# A nanobody against a rhodanese-like domain-containing protein from Marivivens

The target is a rhodanese-like domain-containing protein from Marivivens: MFQMLRSAMTPAAPANRVTVQDAIAKSKTDEVVVIDVRDISEIKASGMAEGAVHVPLATLQMKANPSSPECLDVFKSGKPVAVYCAAGGRAGMAVQALQGFGYDAHNIGGFGHWAQAGGPVRR

The starting binder is a nanobody, numbered sequentially along its chain: QVQLQESGGGLVQPGGSLRLSCAASGSISKYSKMGWYRQAPGKQREPVAISLGVFTQMYAEPVKGRFTISRDNAQNKVYLQMNSLKPEDTAVYYCWLYDFRTKTESWGQGTQVTVSS

The two are predicted to dock like this:
Amino acid sequence: MFQMLRSAMTPAAPANRVTVQDAIAKSKTDEVVVIDVRDISEIKASGMAEGAVHVPLATLQMKANPSSPECLDVFKSGKPVAVYCAAGGRAGMAVQALQGFGYDAHNIGGFGHWAQAGGPVRR
Amino acid sequence: QVQLQESGGGLVQPGGSLRLSCAASGSISKYSKMGWYRQAPGKQREPVAISLGVFTQMYAEPVKGRFTISRDNAQNKVYLQMNSLKPEDTAVYYCWLYDFRTKTESWGQGTQVTVSS
């Protein structure tokens, strides 16, 4: 039943969106899960958002699926999910998959957008 | 165990409007998903509108642009504003809740919506 959301439903247009600024603020209060879907080499080159969880796009179906025994604990509360990649393309694909699992997921663009908006970064 | 109670159904002419309400009781995470399904005679129950959380609302294609889901987390209520109603919208409408933490669904008893001239 939960899985059927992926095929039958789409968001309203225009829909409310979490901006990168919203994600930065809500990350500080633990009200959003921030996900970096880049590969590890990109993270080694640039660092990543502080507090974010690294979930490469290829592993997302296993690690975010609520029915999977490998589902990460960070997803189990149902908190909103903010996703970034390098430029937004992979993040858009990840959001589609996450919404199919029923998460309140949002594309906040690229790592550069996070950093330029003043989001904290770690190496 | 969450209990869900719908209200606001009834008989309406084509082109009319109705607002469904659903009150939830019990302990509810603000991150629980809430929404509406419907079942027309002889058909399977299908999703209509789902609030995935604070920011994202999802709609089935036949109702998109006509129906609006909204949620009052302070009062644990979800609403379905149904505009431009058509005879094919005739169905029993069920409130639905899903809790990620417990992986459980809760269903209301249903409220009848009938759209006919």

All structures and binding changes described here are computed predictions, not experimental observations.

## 1. Y31V, G53E and Y98F

Assuming the binder acquires Y31V, G53E and Y98F, the complex is predicted to be far less stable. In the starting binder, Y31 of CDR1 lies against target G78, K79 and P80, G53 of CDR2 grazes target D104, and Y98 of CDR3 meets target F2. The variant has no reliable modelled placement. Losing a broad ring and bringing a carboxylate near D104 are both plausible costs, but they cannot be separated. The starting design remains the incumbent.

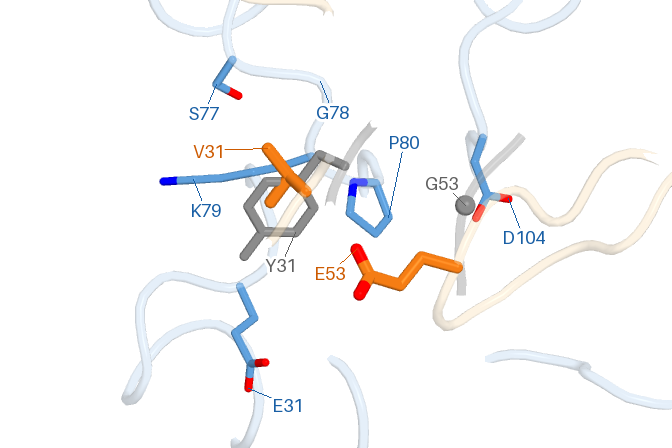
Y31V and G53E near target G78, K79, P80 and D104, with old side chains gray, new ones orange and target residues blue. The close-ups each come from a single predicted structure, whose polar contacts are dashed; a bond that most other predictions lack is treated as absent in the text.

## 2. F55Y, Q57T and F100M

With F55Y, Q57T and F100M, the binder is predicted to grip the target better. In CDR2, Y55 keeps the phenylalanine's contacts with target V18, P80, D104 and H106, though not K26, and T57 preserves the main-chain hydrogen bond to target A12. In CDR3, M100 retains target F2 and Y103 but releases P66, G78 and G102.

Nearby, binder K33 moves its hydrogen bond from the backbone of target G78 to that of G102, and binder V54 reaches target P80. No single replacement can be credited, and all three pass into the new incumbent.

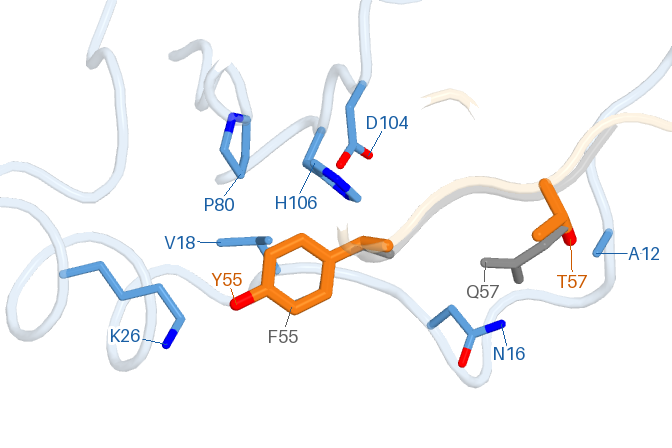
F55Y and Q57T with target A12, V18, K26, P80, D104 and H106.

## 3. Y31N

Benchmarked against the incumbent, the Y31N variant ranks far lower for predicted binding. Where tyrosine spans target G78, K79 and P80, asparagine reaches only G78, and binder V54 also loses P80. A short, polar amide seems a poor substitute for a ring that can cover this loop and its proline. Y31 stays.

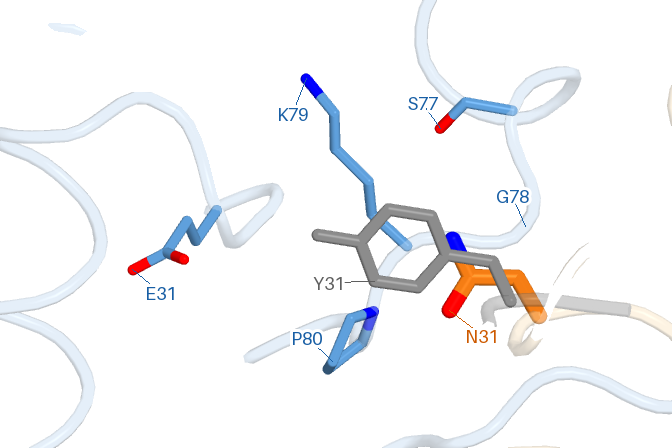
Y31N beside target E31, G78, K79 and P80.

## 4. K33R, M100L and E105M

For the variant carrying K33R, M100L and E105M, the computed verdict is strongly detrimental. In the incumbent, K33 of CDR1 hydrogen-bonds to the backbone of target G102, M100 rests against target F2 and Y103, and E105 of CDR3 only brushes target M1. No dependable arrangement emerges for the variant. Arginine's wider head or leucine's branching may fit poorly, but the cause is unresolved, and none of the three is kept.

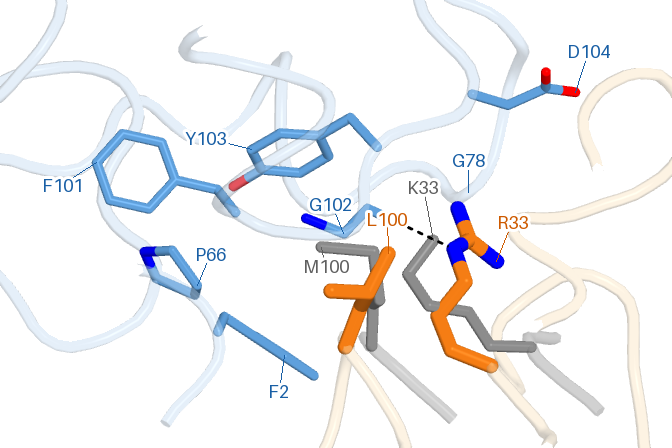
K33R and M100L near target F2, G102 and Y103.

## 5. G53L

Should the binder acquire G53L, the complex is expected to be much less stable. Binder G53 makes only glancing contact with target D104, yet this replacement alone leaves the binding geometry uncertain. Glycine probably matters for the room it leaves, or for the backbone turn it permits in CDR2. The incumbent keeps it.

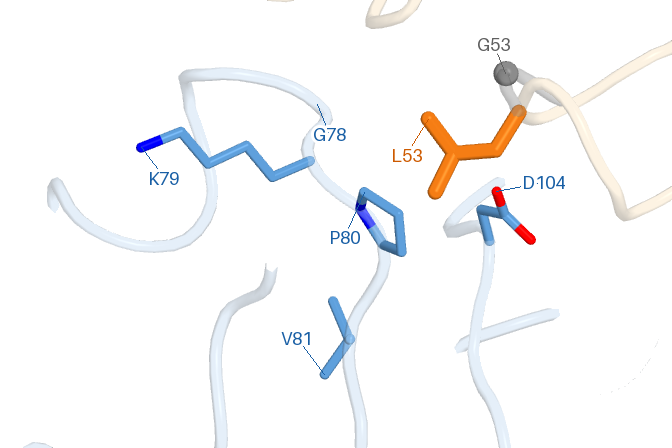
G53L, laid onto the earlier design's pose, near target K79, P80 and D104.

## 6. L52K and M58G

With L52K and M58G, the modelled grip on the target is far worse. Both original CDR2 residues supply nonpolar surface, L52 to target G102, Y103 and D104, and M58 to target M9, T10 and P11. The variant cannot be placed with confidence. Lysine may bring charge into a sheltered space, while glycine removes a side chain altogether. Either could account for the loss, and both are discarded.

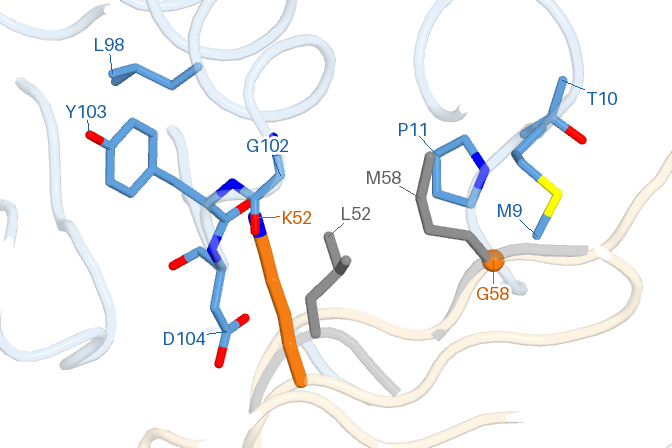
L52K and M58G, laid onto the earlier design's pose, with target M9, T10, P11 and G102 to D104.

## 7. L52I and Y98F

Measured against the incumbent in the model, the variant with L52I and Y98F ranks lower for binding. Binder I52 still meets target G102 and Y103 but loses D104, while F98 touches target F2 as tyrosine does. Moving the branch toward the backbone may spoil the fit at position 52, although the missing hydroxyl at 98 could also contribute. The incumbent stands.

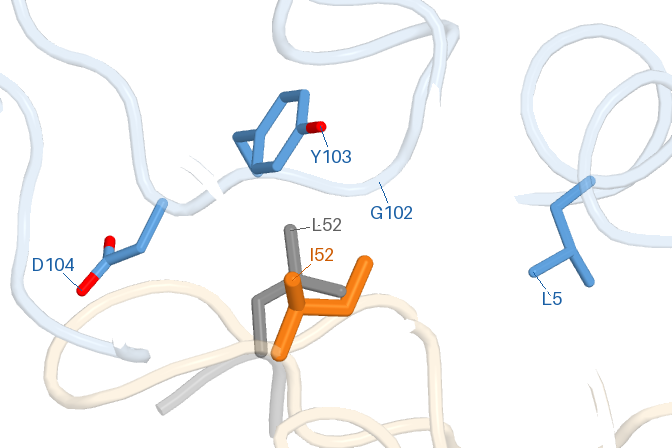
L52I beside target G102, Y103 and D104.

## 8. Y98H and K103G

The computed verdict on Y98H with K103G is beneficial. Previously, binder Y98 leans on target F2 and binder K103 skims target P66. Neither new CDR3 residue holds a lasting contact with the target, and binder K33 loses its hydrogen bond to target G102. The contacts do not explain the gain, though they suggest that these interactions are dispensable. Both replacements join the incumbent.

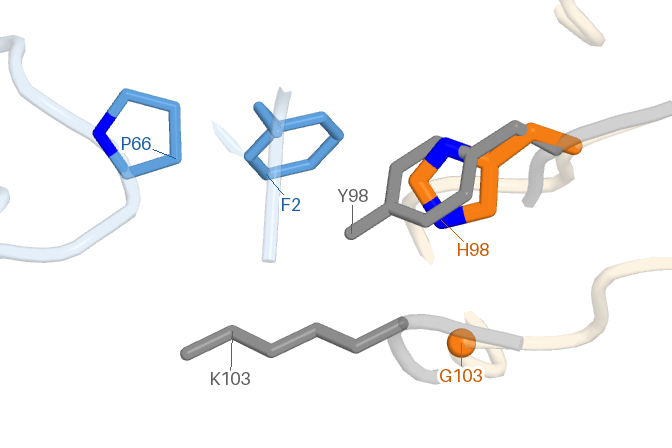
Y98H and K103G with target F2 and P66.

## 9. Y31F

If the binder takes on Y31F, the complex is predicted to be less stable. Phenylalanine covers the same target residues as tyrosine, G78, K79 and P80, so the contacts do not account for the decline. The penalty is milder than with asparagine, suggesting that the ring does much of the work and the hydroxyl adds something, perhaps by suiting a partly exposed edge. Y31 is retained.

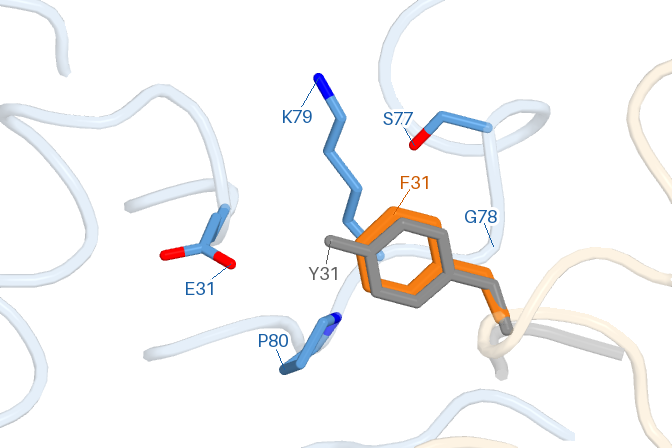
Y31F beside target E31, G78, K79 and P80.

## 10. Y55R and M100Q

With Y55R and M100Q, the binder is expected to hold the target far more weakly. The incumbent's Y55 sits among target V18, P80, D104 and H106, and its M100 lies against target Y103. The variant finds no convincing position. Both replacements put more polar groups where a ring or a thioether made close contact, which may be costly at either site. Neither is adopted.

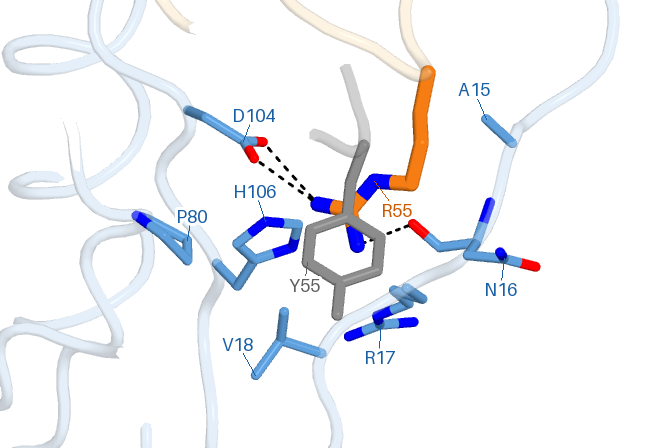
Y55R among target V18, P80, D104 and H106.

## 11. K33W and M58W

Compared with the incumbent, the variant with K33W and M58W ranks much lower for predicted binding. Binder K33 adjoins target G102, and binder M58 follows target M9, T10 and P11. With rigid indoles replacing both flexible chains, the model gives no trustworthy complex. Crowding is a reasonable inference, though it cannot be assigned to one position. The incumbent is unchanged.

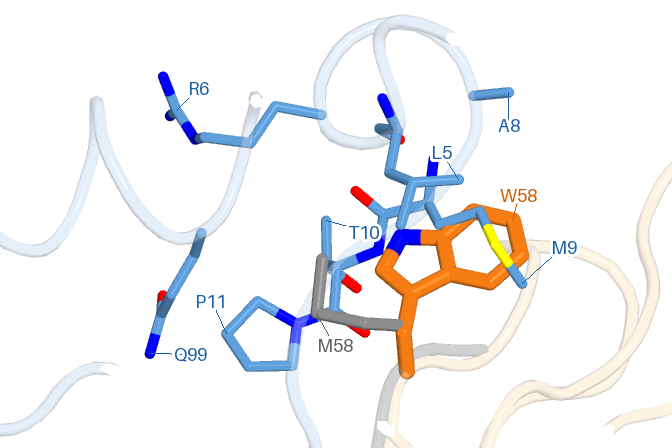
M58W, laid onto the earlier design's pose, near target L5, M9, T10 and P11.

## 12. T56L and Y59S

For T56L with Y59S, the predicted effect is severely detrimental. In CDR2, T56 hydrogen-bonds to target D104 through both backbone and side chain, while Y59 pairs its backbone with target T10 and rests against A12. How the variant would sit is unclear. Leucine cannot offer threonine's hydroxyl, and serine lacks the ring's surface, so either may weaken this stretch. Both are set aside.

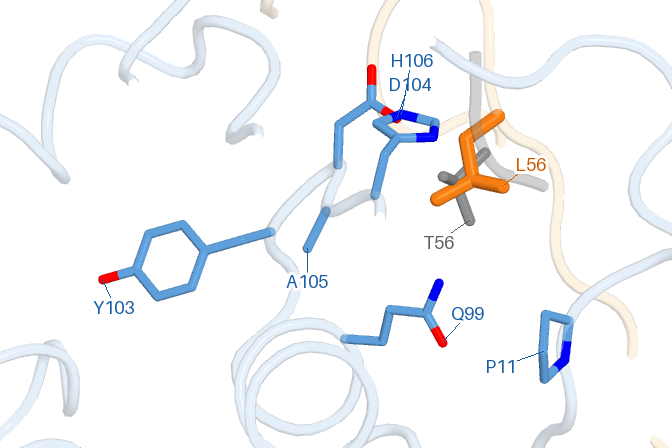
T56L, laid onto the earlier design's pose, near target Y103, D104, A105 and H106.

## 13. K33V, Y55F and T56N

Assuming the binder gains K33V, Y55F and T56N, the modelled complex is far less stable. The incumbent's K33 touches target G102, and its Y55 and T56 both engage target D104. The variant yields no credible placement. Because the starting design binds in the model with F55, suspicion leans toward shortening K33 or reshaping the polar group at 56, but neither is tested alone. The incumbent remains.

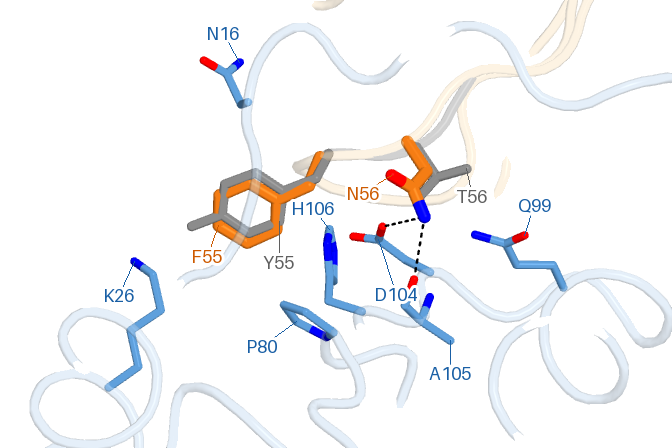
Y55F and T56N with target K26, P80, D104 and H106.

## 14. Y31I and G53S

With Y31I and G53S, the predicted grip is much worse. Binder S53 gains a hydrogen bond to target D104, but I31 leaves target G78, K79 and P80 for K76. Binder L52 loses target G102 and Y103, and binder V54 loses target P80.

Fresh contacts, including binder P47 with target L5 and binder M100 with target G102, suggest that the nanobody has shifted. A new hydrogen bond apparently does not repay the disruption around it, and neither replacement is carried forward.

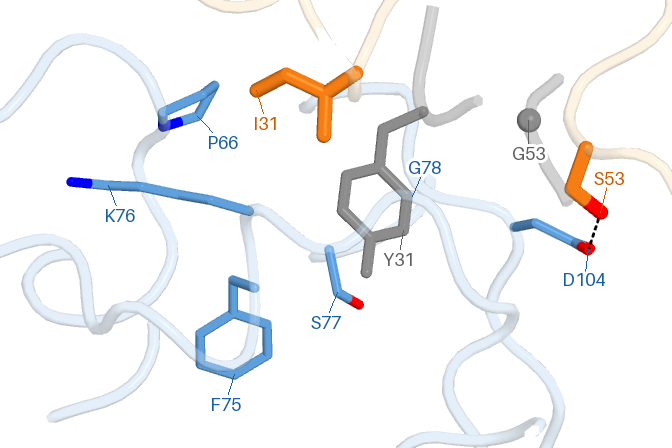
Y31I and G53S, with the old binder laid onto the new pose, near target K76, G78 and D104.

## 15. T57I

Benchmarked against the incumbent, the T57I variant ranks higher for predicted binding. Binder I57 keeps the main-chain hydrogen bond to target A12 and adds nonpolar contact with the same residue. Isoleucine is beta-branched like threonine, so it probably preserves the local backbone shape while offering more hydrocarbon to the alanine. This variant becomes the incumbent.

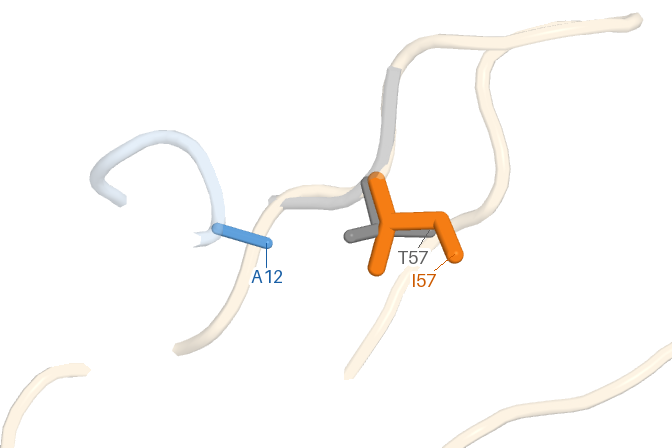
T57I beside target A12.

## 16. M58Y

The computed verdict on M58Y is strongly detrimental. Tyrosine still touches target M9, T10 and P11, but binder L52 loses target Y103 and binder T56 fits less closely against target D104. The return of binder K33's hydrogen bond to target G102 does not compensate. The rigid ring may displace neighboring parts of CDR2 where methionine can bend to fit. M58 stays.

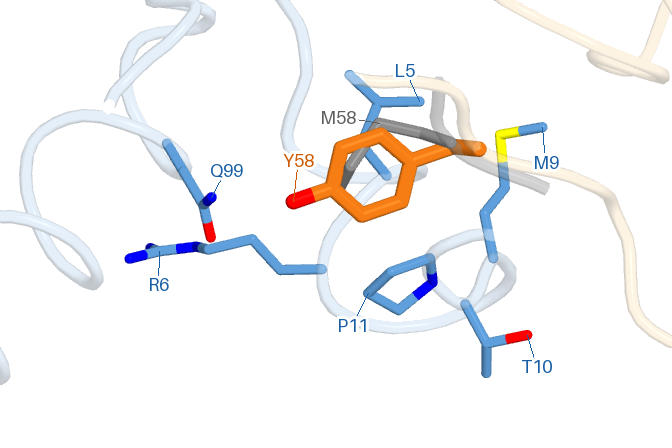
M58Y near target L5, M9, T10 and P11.

## What the target wants from a binder

The best design is variant 15, which carries F55Y, Q57I, Y98H, F100M and K103G relative to the start and is predicted to bind far better, with a confidently modelled interface: QVQLQESGGGLVQPGGSLRLSCAASGSISKYSKMGWYRQAPGKQREPVAISLGVYTIMYAEPVKGRFTISRDNAQNKVYLQMNSLKPEDTAVYYCWLHDMRTGTESWGQGTQVTVSS

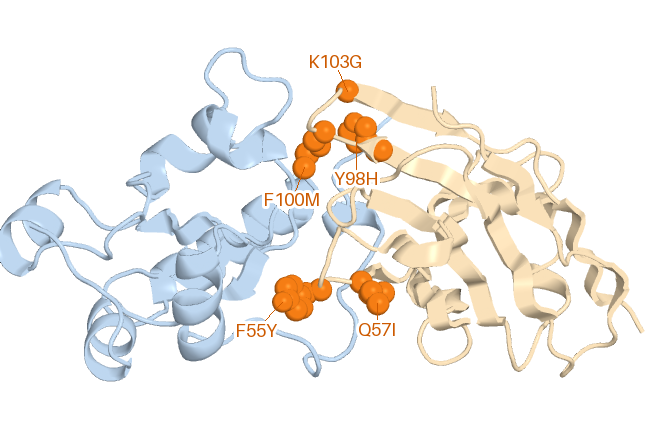
The whole final complex, with the target pale blue, the binder pale orange and side chains that differ from the start as orange spheres.

The predictions favor an interface carried by CDR2. The backbones of binder V54, Y55 and T56 hydrogen-bond to target D104, reinforced by the T56 hydroxyl, while those of I57 and Y59 pair with target A12 and T10. The side chains that suit this stretch are leucine at 52, glycine at 53, a branched nonpolar residue at 57 and flexible methionine at 58. An aromatic ring at 55 covers target V18, P80 and H106, and in the best design this tyrosine also hydrogen-bonds to target K26.

In CDR1, the model prefers tyrosine at 31 over the target's G78 to P80 loop, beside an untested salt bridge from binder K30 to target E31. CDR3 contributes less, with M100 against target Y103 and R101 bonded to the backbone of target K76, and it tolerates losing contact with target F2 and P66.

The clearest things to avoid, on these predictions, are bulk at 53, a short polar residue or loss of the hydroxyl at 31, and a rigid ring at 58. Replacements at binder 33, 52, 56 and 59 also fare poorly, but only in combinations, so those cautions are less certain.